Student: The target is a LuxR C-terminal-related transcriptional regulator from Gammaproteobacteria: ELVSAITQVMAGKRVIDSELLLNSLGEQDPLSDKERQALRLAADGQSTSEIASALFIAEGTARNYLSEAINKLSAANRIDAARIARQKGWL

The starting minibinder is: SAAAERALARAIAEQLLKVFKRSPYFTAESLRHERKQAIVRQIFEGMSDDGVRNFKEFAEEEAKKLKGKDRKEFLRIVDTIIEIVRQ

The predicted pose of the binder on its target:
């Protein structure tokens, strides 16, 4: 009973997620390679300073990549941008 | 479950036609881009050989709603997706 209900909910979520990914096949990915790399690291919980270190760039530069990614995705913040990009398959 | 996987395959096939009809840039050639191929693999992640076969059958049925050049291009997209998934 409970296992069946969880399975049905997960199946419905899978269909919705697949449809969203399919929609993105008709879209251009707006993220540059650098913006994508920075956003991936932010999604993993890394600070701007840690992102800068990982990418071998200045902290201000990392912040700019994150700001541009947020703007391109019309997101509220970096976490929201990461969520949107993941839903679209751009991360 | 097999029933859930078959339903997913049908939903994918139906949505694929919708995306094709509304996006003039969605072609078999467009699927050569690495990021597009990654998206395709993510859509089909974990799907069994039977599920992929069901997708193919459903997509071929959807293709009957198209004519001429559009039908040919849609079927090329389907074939390309199968090739990507089977890698």
């Amino acid at each position: 009973e409970l296992v069946s209900a969880i399975t049905q909910v997960m199946a419905g979520k899978r269909v919705i997620d697949s449809e969203l990914l399919l929609n993105s096949l008709g879209e251009q990915d707006p993220l540059s390679d650098k913006e994508r790399q920075a956003l991936r690291l932010a999604a993993d919980g890394q600070s701007t300073s840690e992102i800068a270190s990982a990418l071998f760039i200045a902290e201000g530069t990392a912040r700019n990549y994150l700001s541009e990614a947020i703007n391109k995705l019309s997101a509220a913040n970096r976490i929201d941008a990461a969520r949107i990009a993941r839903q679209k398959g751009w991360l | 479950s097999a029933a859930a996987e078959r339903a997913l395959a049908r939903a994918i096939a139906e949505q694929l036609l919708k995306v094709f009809k509304r996006s003039p840039y969605f072609t078999a050639e467009s699927l050569r881009h690495e990021r597009k191929q990654a998206i395709v693999r993510q859509i089909f992640e974990g799907m069994s050989d039977d599920g992929v076969r069901n997708f193919k059958e459903f997509a071929e049925e959807e293709a009957k709603k198209l004519k001429g050049k559009d039908r040919k291009e849609f079927l090329r997209i389907v074939d390309t997706i199968i090739e990507i998934v089977r890698q």

Tutor: However believable, the structures and binding effects here are all computed, not measured.

Student: In the binder, Arg22 hydrogen-bonds to target Asn23, Ile43 packs against target Leu21 and Leu22, and the Ile43 and Glu45 backbones bond to target Arg14. Do Arg22 to Leu, Ile43 to Val and Glu45 to Pro weaken binding?

Tutor: Yes, predicted binding is weaker, so the starting design remains the parent. Val43 keeps its packing, but all three hydrogen bonds disappear. That may explain the loss, though no single mutation can be blamed.

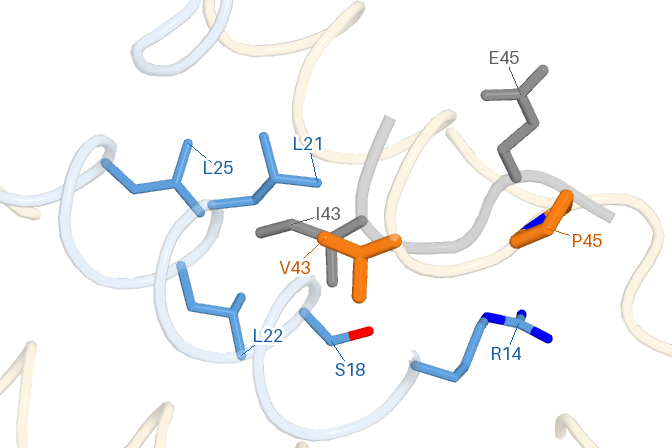
Ile43 to Val and Glu45 to Pro near target Arg14, Leu21 and Leu22, with old side chains gray, new ones orange and target residues blue. Dashes in these pictures mark polar contacts in a single prediction; the text goes by what most predictions agree on, which may be fewer bonds.

Student: Val19, in the binder's first helix, rests on target Leu22. What is the impact of Val19 to Thr?

Tutor: Predicted strength is essentially unaffected, and the parent stays. The similarly sized threonine bonds to that leucine's backbone while binder Gln15 loses its bond to target Asn23, perhaps an even trade.

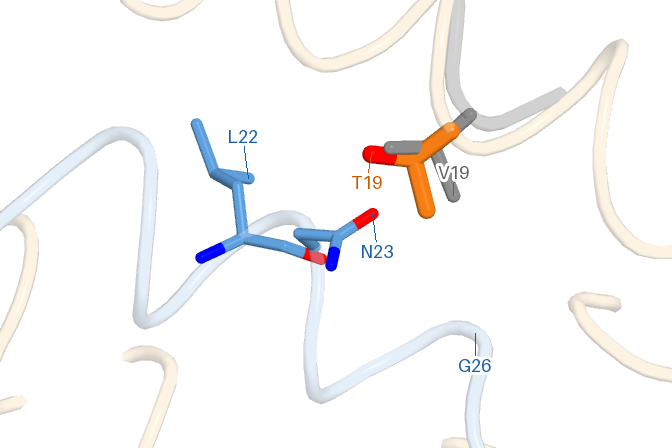
Val19 to Thr beside target Leu22, Asn23 and Gly26.

Student: Binder Leu31, in the second helix, grazes target Leu25. How does Leu31 to Met fare together with Val19 to Phe?

Tutor: This mutant probably underperforms the parent by far. It has no reliable modelled placement, so crowding by the phenylalanine ring is only a guess.

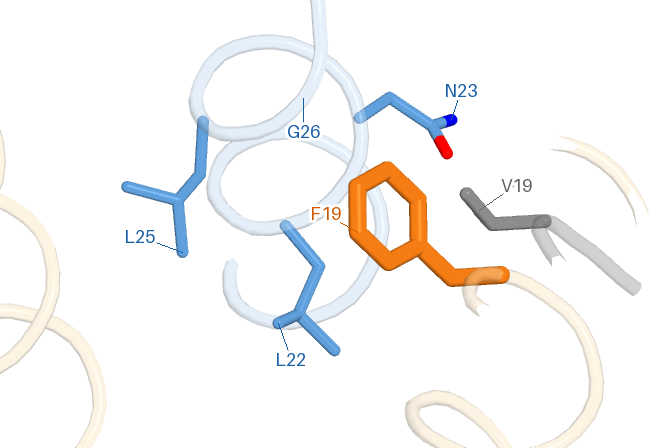
Val19 to Phe near target Leu22, Asn23, Leu25 and Gly26.

Student: Binder Leu8 lies against target Arg14 and Val15. Where does Leu8 to Val rank?

Tutor: About level with the parent in predicted binding, so it isn't kept. Valine touches target Ala11 and Arg14, and binder Ile12 reaches target Ser18. A smaller nonpolar side chain seems adequate here.

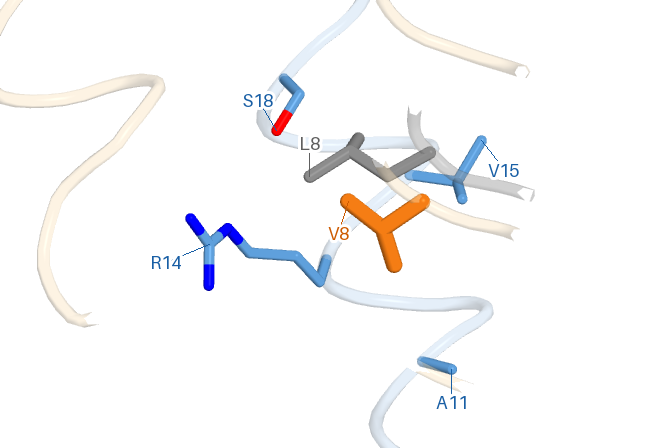
Leu8 to Val near target Ala11, Arg14, Val15 and Ser18.

Student: Glu45 bonds to target Arg14 from a binder loop, while Asn54 has no lasting target contact. Would Glu45 to Pro with Asn54 to Leu be preferred?

Tutor: No, the parent is expected to bind better. Pro45 keeps the backbone bond, but binder Ile43 switches its own from target Arg14 to Ser18, and binder Gln42 leaves target Leu21. Proline may distort the loop, though it never appears alone.

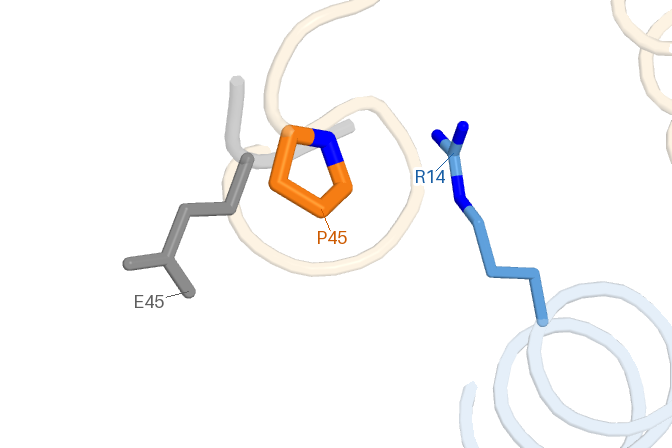
Glu45 to Pro beside target Arg14.

Student: Binder Leu16 only brushes target Leu22. Imagine changing just Leu16 to Phe. How would affinity compare?

Tutor: Predicted affinity is far lower, and no convincing bound arrangement emerges. The ring may be too bulky for this spot on the first helix.

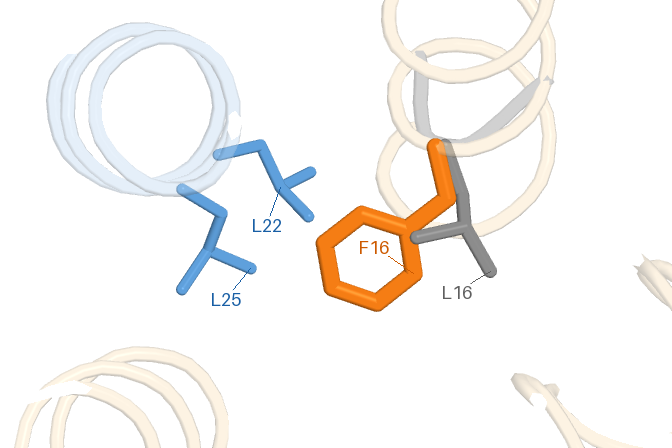
Leu16 to Phe near target Leu22 and Leu25, with the mutant superimposed on the parent's pose.

Student: Binder Gln15 packs against target Glu19 and Leu22 and bonds to Asn23, while binder Leu17 makes no steady contact. Do Gln15 to Glu and Leu17 to Val make a weaker binder?

Tutor: No, predicted binding is about unchanged, and the parent stays. Glu15 keeps the packing but loses the bond and sits near negatively charged target Glu19. A new salt bridge from binder Arg35 to target Asp29, and binder Leu16 settling on target Leu22, may compensate.

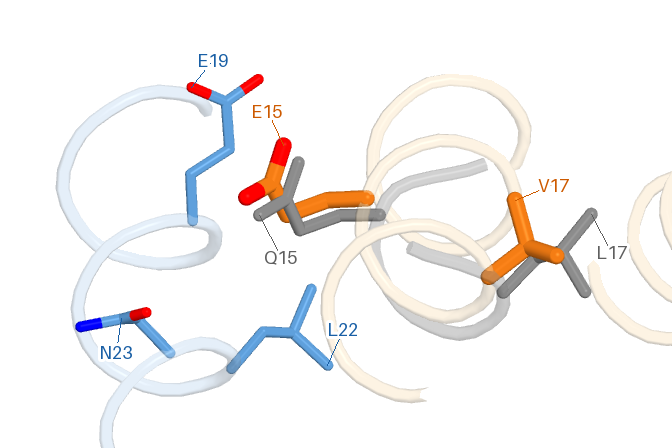
Gln15 to Glu and Leu17 to Val, with target Glu19, Leu22 and Asn23.

Student: Binder Phe26 leans on target Leu25 from a loop, while Ala3 and Tyr25 lack steady target contacts. What do Ala3 to Pro, Tyr25 to Asn and Phe26 to Leu do?

Tutor: Predicted binding strength increases, making this the new parent. Asn25 and Leu26 touch the target only lightly, Pro3 stays clear, and binder Leu16 now packs against target Leu22. Smaller loop residues might let the helix settle closer, but the credit can't be divided.

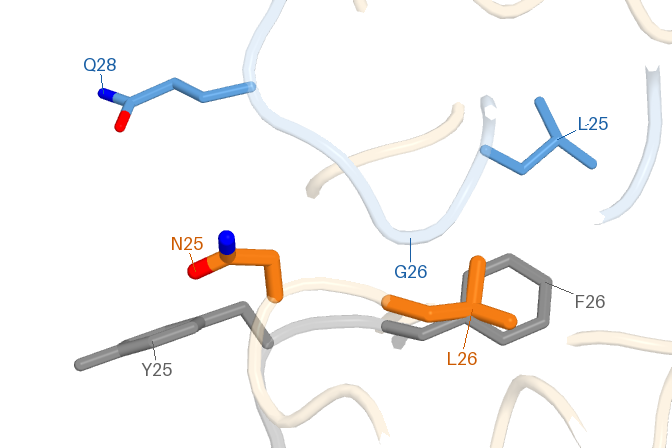
Phe26 to Leu and Tyr25 to Asn near target Leu25, Gly26 and Gln28.

Student: Binder Gln15 and Val19 both touch target Leu22, and binder Arg35 sits near the like charges of target Arg36 and Arg40. How do Gln15 to Phe, Val19 to Leu and Arg35 to Trp compare with the parent?

Tutor: They probably underperform it. Trp35 reaches target Ser24, Glu27, Gln87 and Lys88, and Phe15 keeps its packing, but binder positions 12, 16 and 19 all leave target Leu22. Covering that nonpolar side chain may matter more than the added contacts.

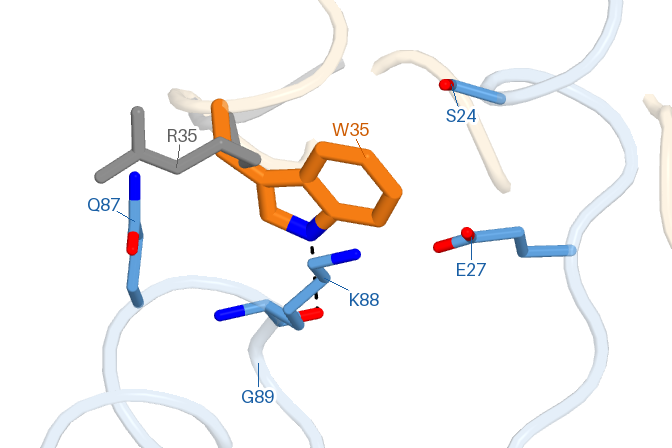
Arg35 to Trp near target Ser24, Glu27, Gln87 and Lys88, with the parent superimposed on the mutant's pose.

Student: Binder Glu45 still holds target Arg14 through its backbone. How should Glu45 to Lys be ranked?

Tutor: Above the parent in predicted binding, so it is carried forward. The backbone bond is unchanged, and the contacts don't explain the gain. Simple charge pairing would have favored glutamate beside an arginine.

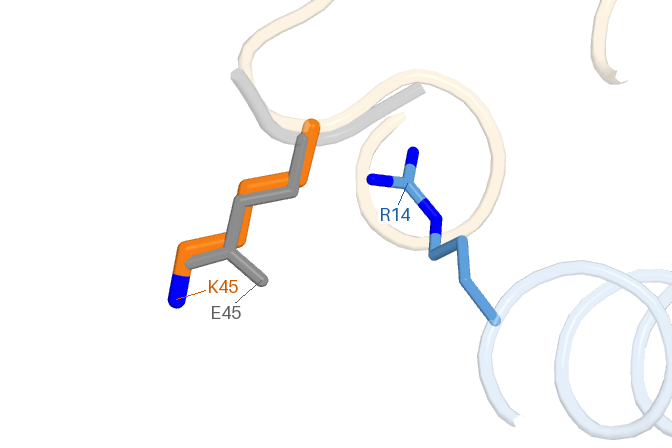
Glu45 to Lys beside target Arg14.

Student: Binder Arg22 hydrogen-bonds to target Asn23. Would Arg22 to Glu be preferred?

Tutor: No, neither is predicted to bind better, so arginine stays. Glutamate makes no steady contact, which suggests that the bond contributes little.

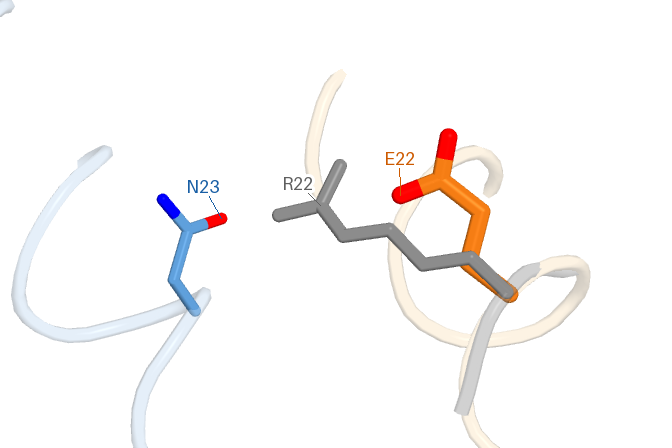
Arg22 to Glu near target Asn23.

Student: Binder Leu16 now packs against target Leu22. Suppose this parent carries only Leu16 to Phe. What happens to affinity?

Tutor: It is predicted to be far lower. The ring touches both target Leu22 and Leu25, while binder Lys36 loses a bond to the backbone of target Ser24. Touching more residues need not mean fitting better, and the bulk may strain the interface.

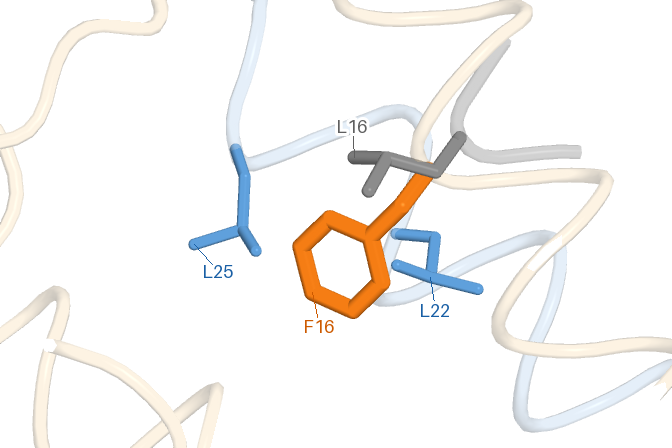
Leu16 to Phe beside target Leu22 and Leu25.

Student: Binder Ile12 and Val19 both rest on target Leu22. Do Ile12 to Leu and Val19 to Thr weaken binding?

Tutor: No, they are predicted to strengthen it, and both enter the parent. Leu12 spans target Ser18 and Leu22, and Thr19 moves onto target Asn23, although binder Gln15 and Lys36 each lose a hydrogen bond. Threonine alone was neutral earlier, hinting that leucine's shape helps, but the parent was different then.

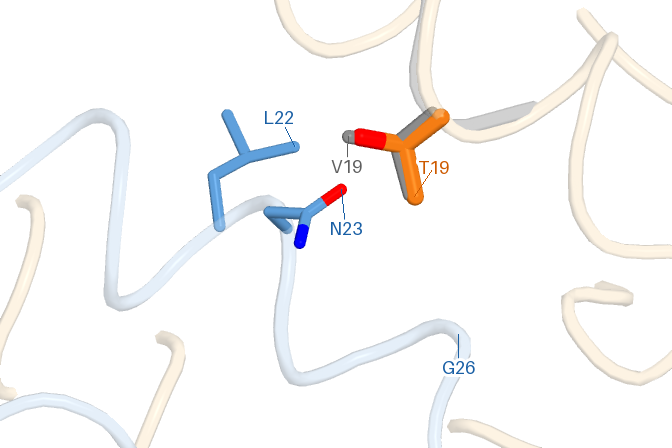
Val19 to Thr near target Leu22, Asn23 and Gly26.

Student: Binder Leu8 contacts target Arg14 and Val15, and binder Leu31 now packs against target Leu25. What is the impact of Leu8 to Arg with Leu31 to Tyr?

Tutor: Predicted strength drops sharply, with no dependable docking. Arginine could repel target Arg14, or tyrosine could crowd target Leu25, and the two effects can't be separated.

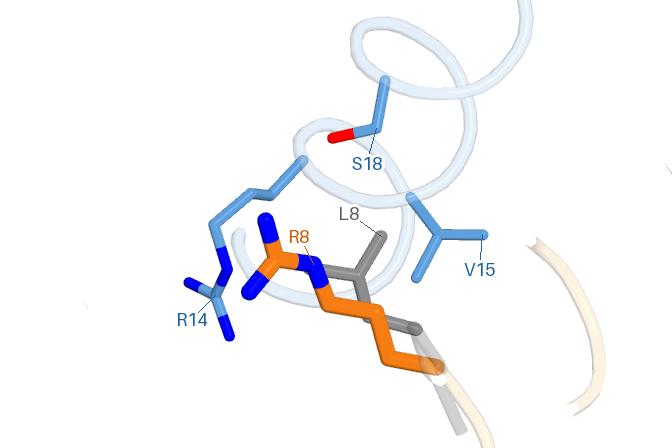
Leu8 to Arg near target Arg14, Val15 and Ser18.

Student: Binder Leu16 sits on target Leu22, and the Lys45 backbone bonds to target Arg14. How do Leu16 to Phe and Lys45 to Ala fare?

Tutor: They probably fall far short of the parent. Ala45 keeps the bond, but Phe16 again spans target Leu22 and Leu25, and binder Leu12 loses its packing. Given its showing alone, phenylalanine is the likely cause.

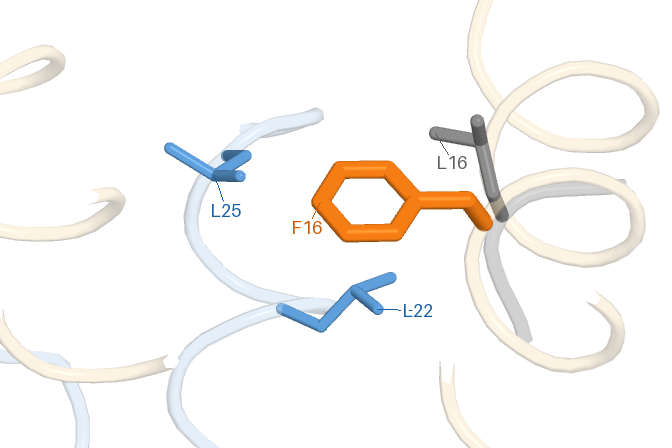
Leu16 to Phe with target Leu22 and Leu25.

Student: Binder Ile39, in the third helix, lies against target Leu21, Leu25 and Gly89. Binder Leu16 touches target Leu22, and binder Arg22 bonds to target Asn23. Where do Leu16 to Met, Arg22 to Val and Ile39 to Lys rank?

Tutor: Far below the parent in predicted binding. Met16 keeps its contact and Val22 has none. Lys39 retains the packing and adds bonds to target Ser24 and the Lys88 backbone, but burying a charge among leucines may be costly. Methionine could also contribute.

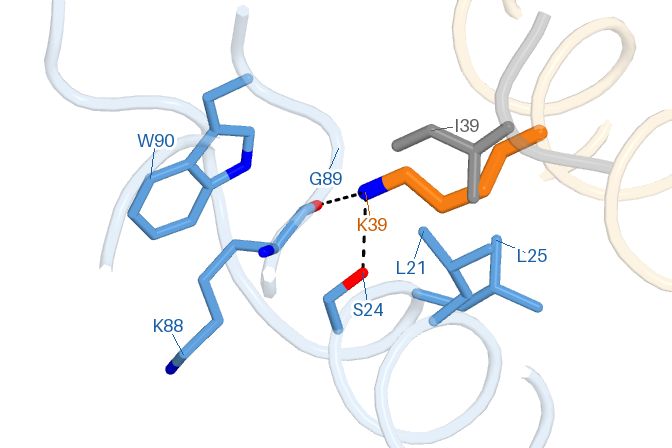
Ile39 to Lys amid target Leu21, Ser24, Leu25, Lys88 and Gly89.

Student: Binder Glu14 and Arg41 have no steady target contacts, while Ile43 packs against target Leu21 and Leu22 and bonds to Arg14. Would Glu14 to Arg, Arg41 to Leu and Ile43 to Leu be preferred?

Tutor: No, the parent is expected to bind better. Leu43 adds target Ser18 to its packing but loses the backbone bond to target Arg14. That loss may matter, as may the other two mutations, which remain out of contact.

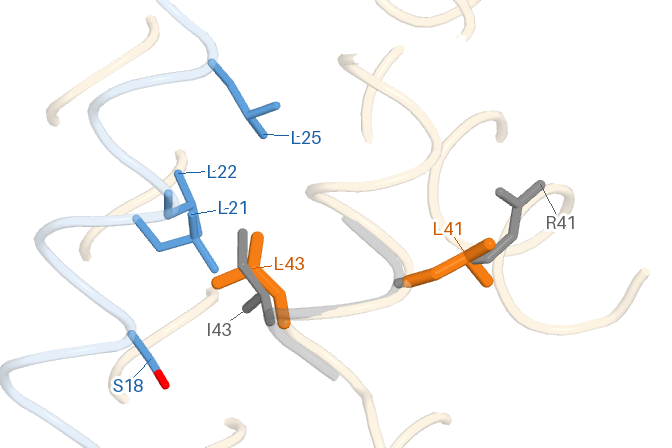
Ile43 to Leu and Arg41 to Leu, with target Ser18, Leu21, Leu22 and Leu25.

Student: Which design comes out best?

Tutor: The one carrying Ala3 to Pro, Ile12 to Leu, Val19 to Thr, Tyr25 to Asn, Phe26 to Leu and Glu45 to Lys. It has a confidently modelled interface and far better predicted binding than the start: SAPAERALARALAEQLLKTFKRSPNLTAESLRHERKQAIVRQIFKGMSDDGVRNFKEFAEEEAKKLKGKDRKEFLRIVDTIIEIVRQ

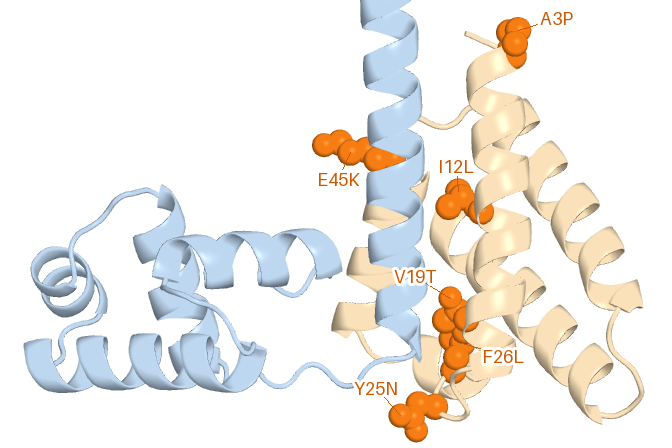
The whole final complex, with the target pale blue, the binder pale orange and side chains that differ from the start as orange spheres.

Student: So what does this target want from a binder?

Tutor: The predictions favor medium-sized nonpolar side chains over target Leu21, Leu22 and Leu25, supplied by binder Leu12, Leu16, Leu26, Leu31, Ile39, Val40 and Ile43. Binder position 8 accepts leucine or valine, and position 19 valine or threonine. Around this patch, the best design bonds to target Arg14 through the backbones of binder Ile43 and Lys45, to the target backbone through binder Lys36, and to target Asp29 through binder Arg35. Lysine is favored over glutamate at binder position 45, while the bond from binder Arg22 looks dispensable.

Above all, the predictions argue against phenylalanine at binder position 16. Less certainly, because these came with other mutations, they disfavor positive charge at binder positions 8 and 39, aromatic rings at 19 and 31, proline at 45, and replacing Ile43.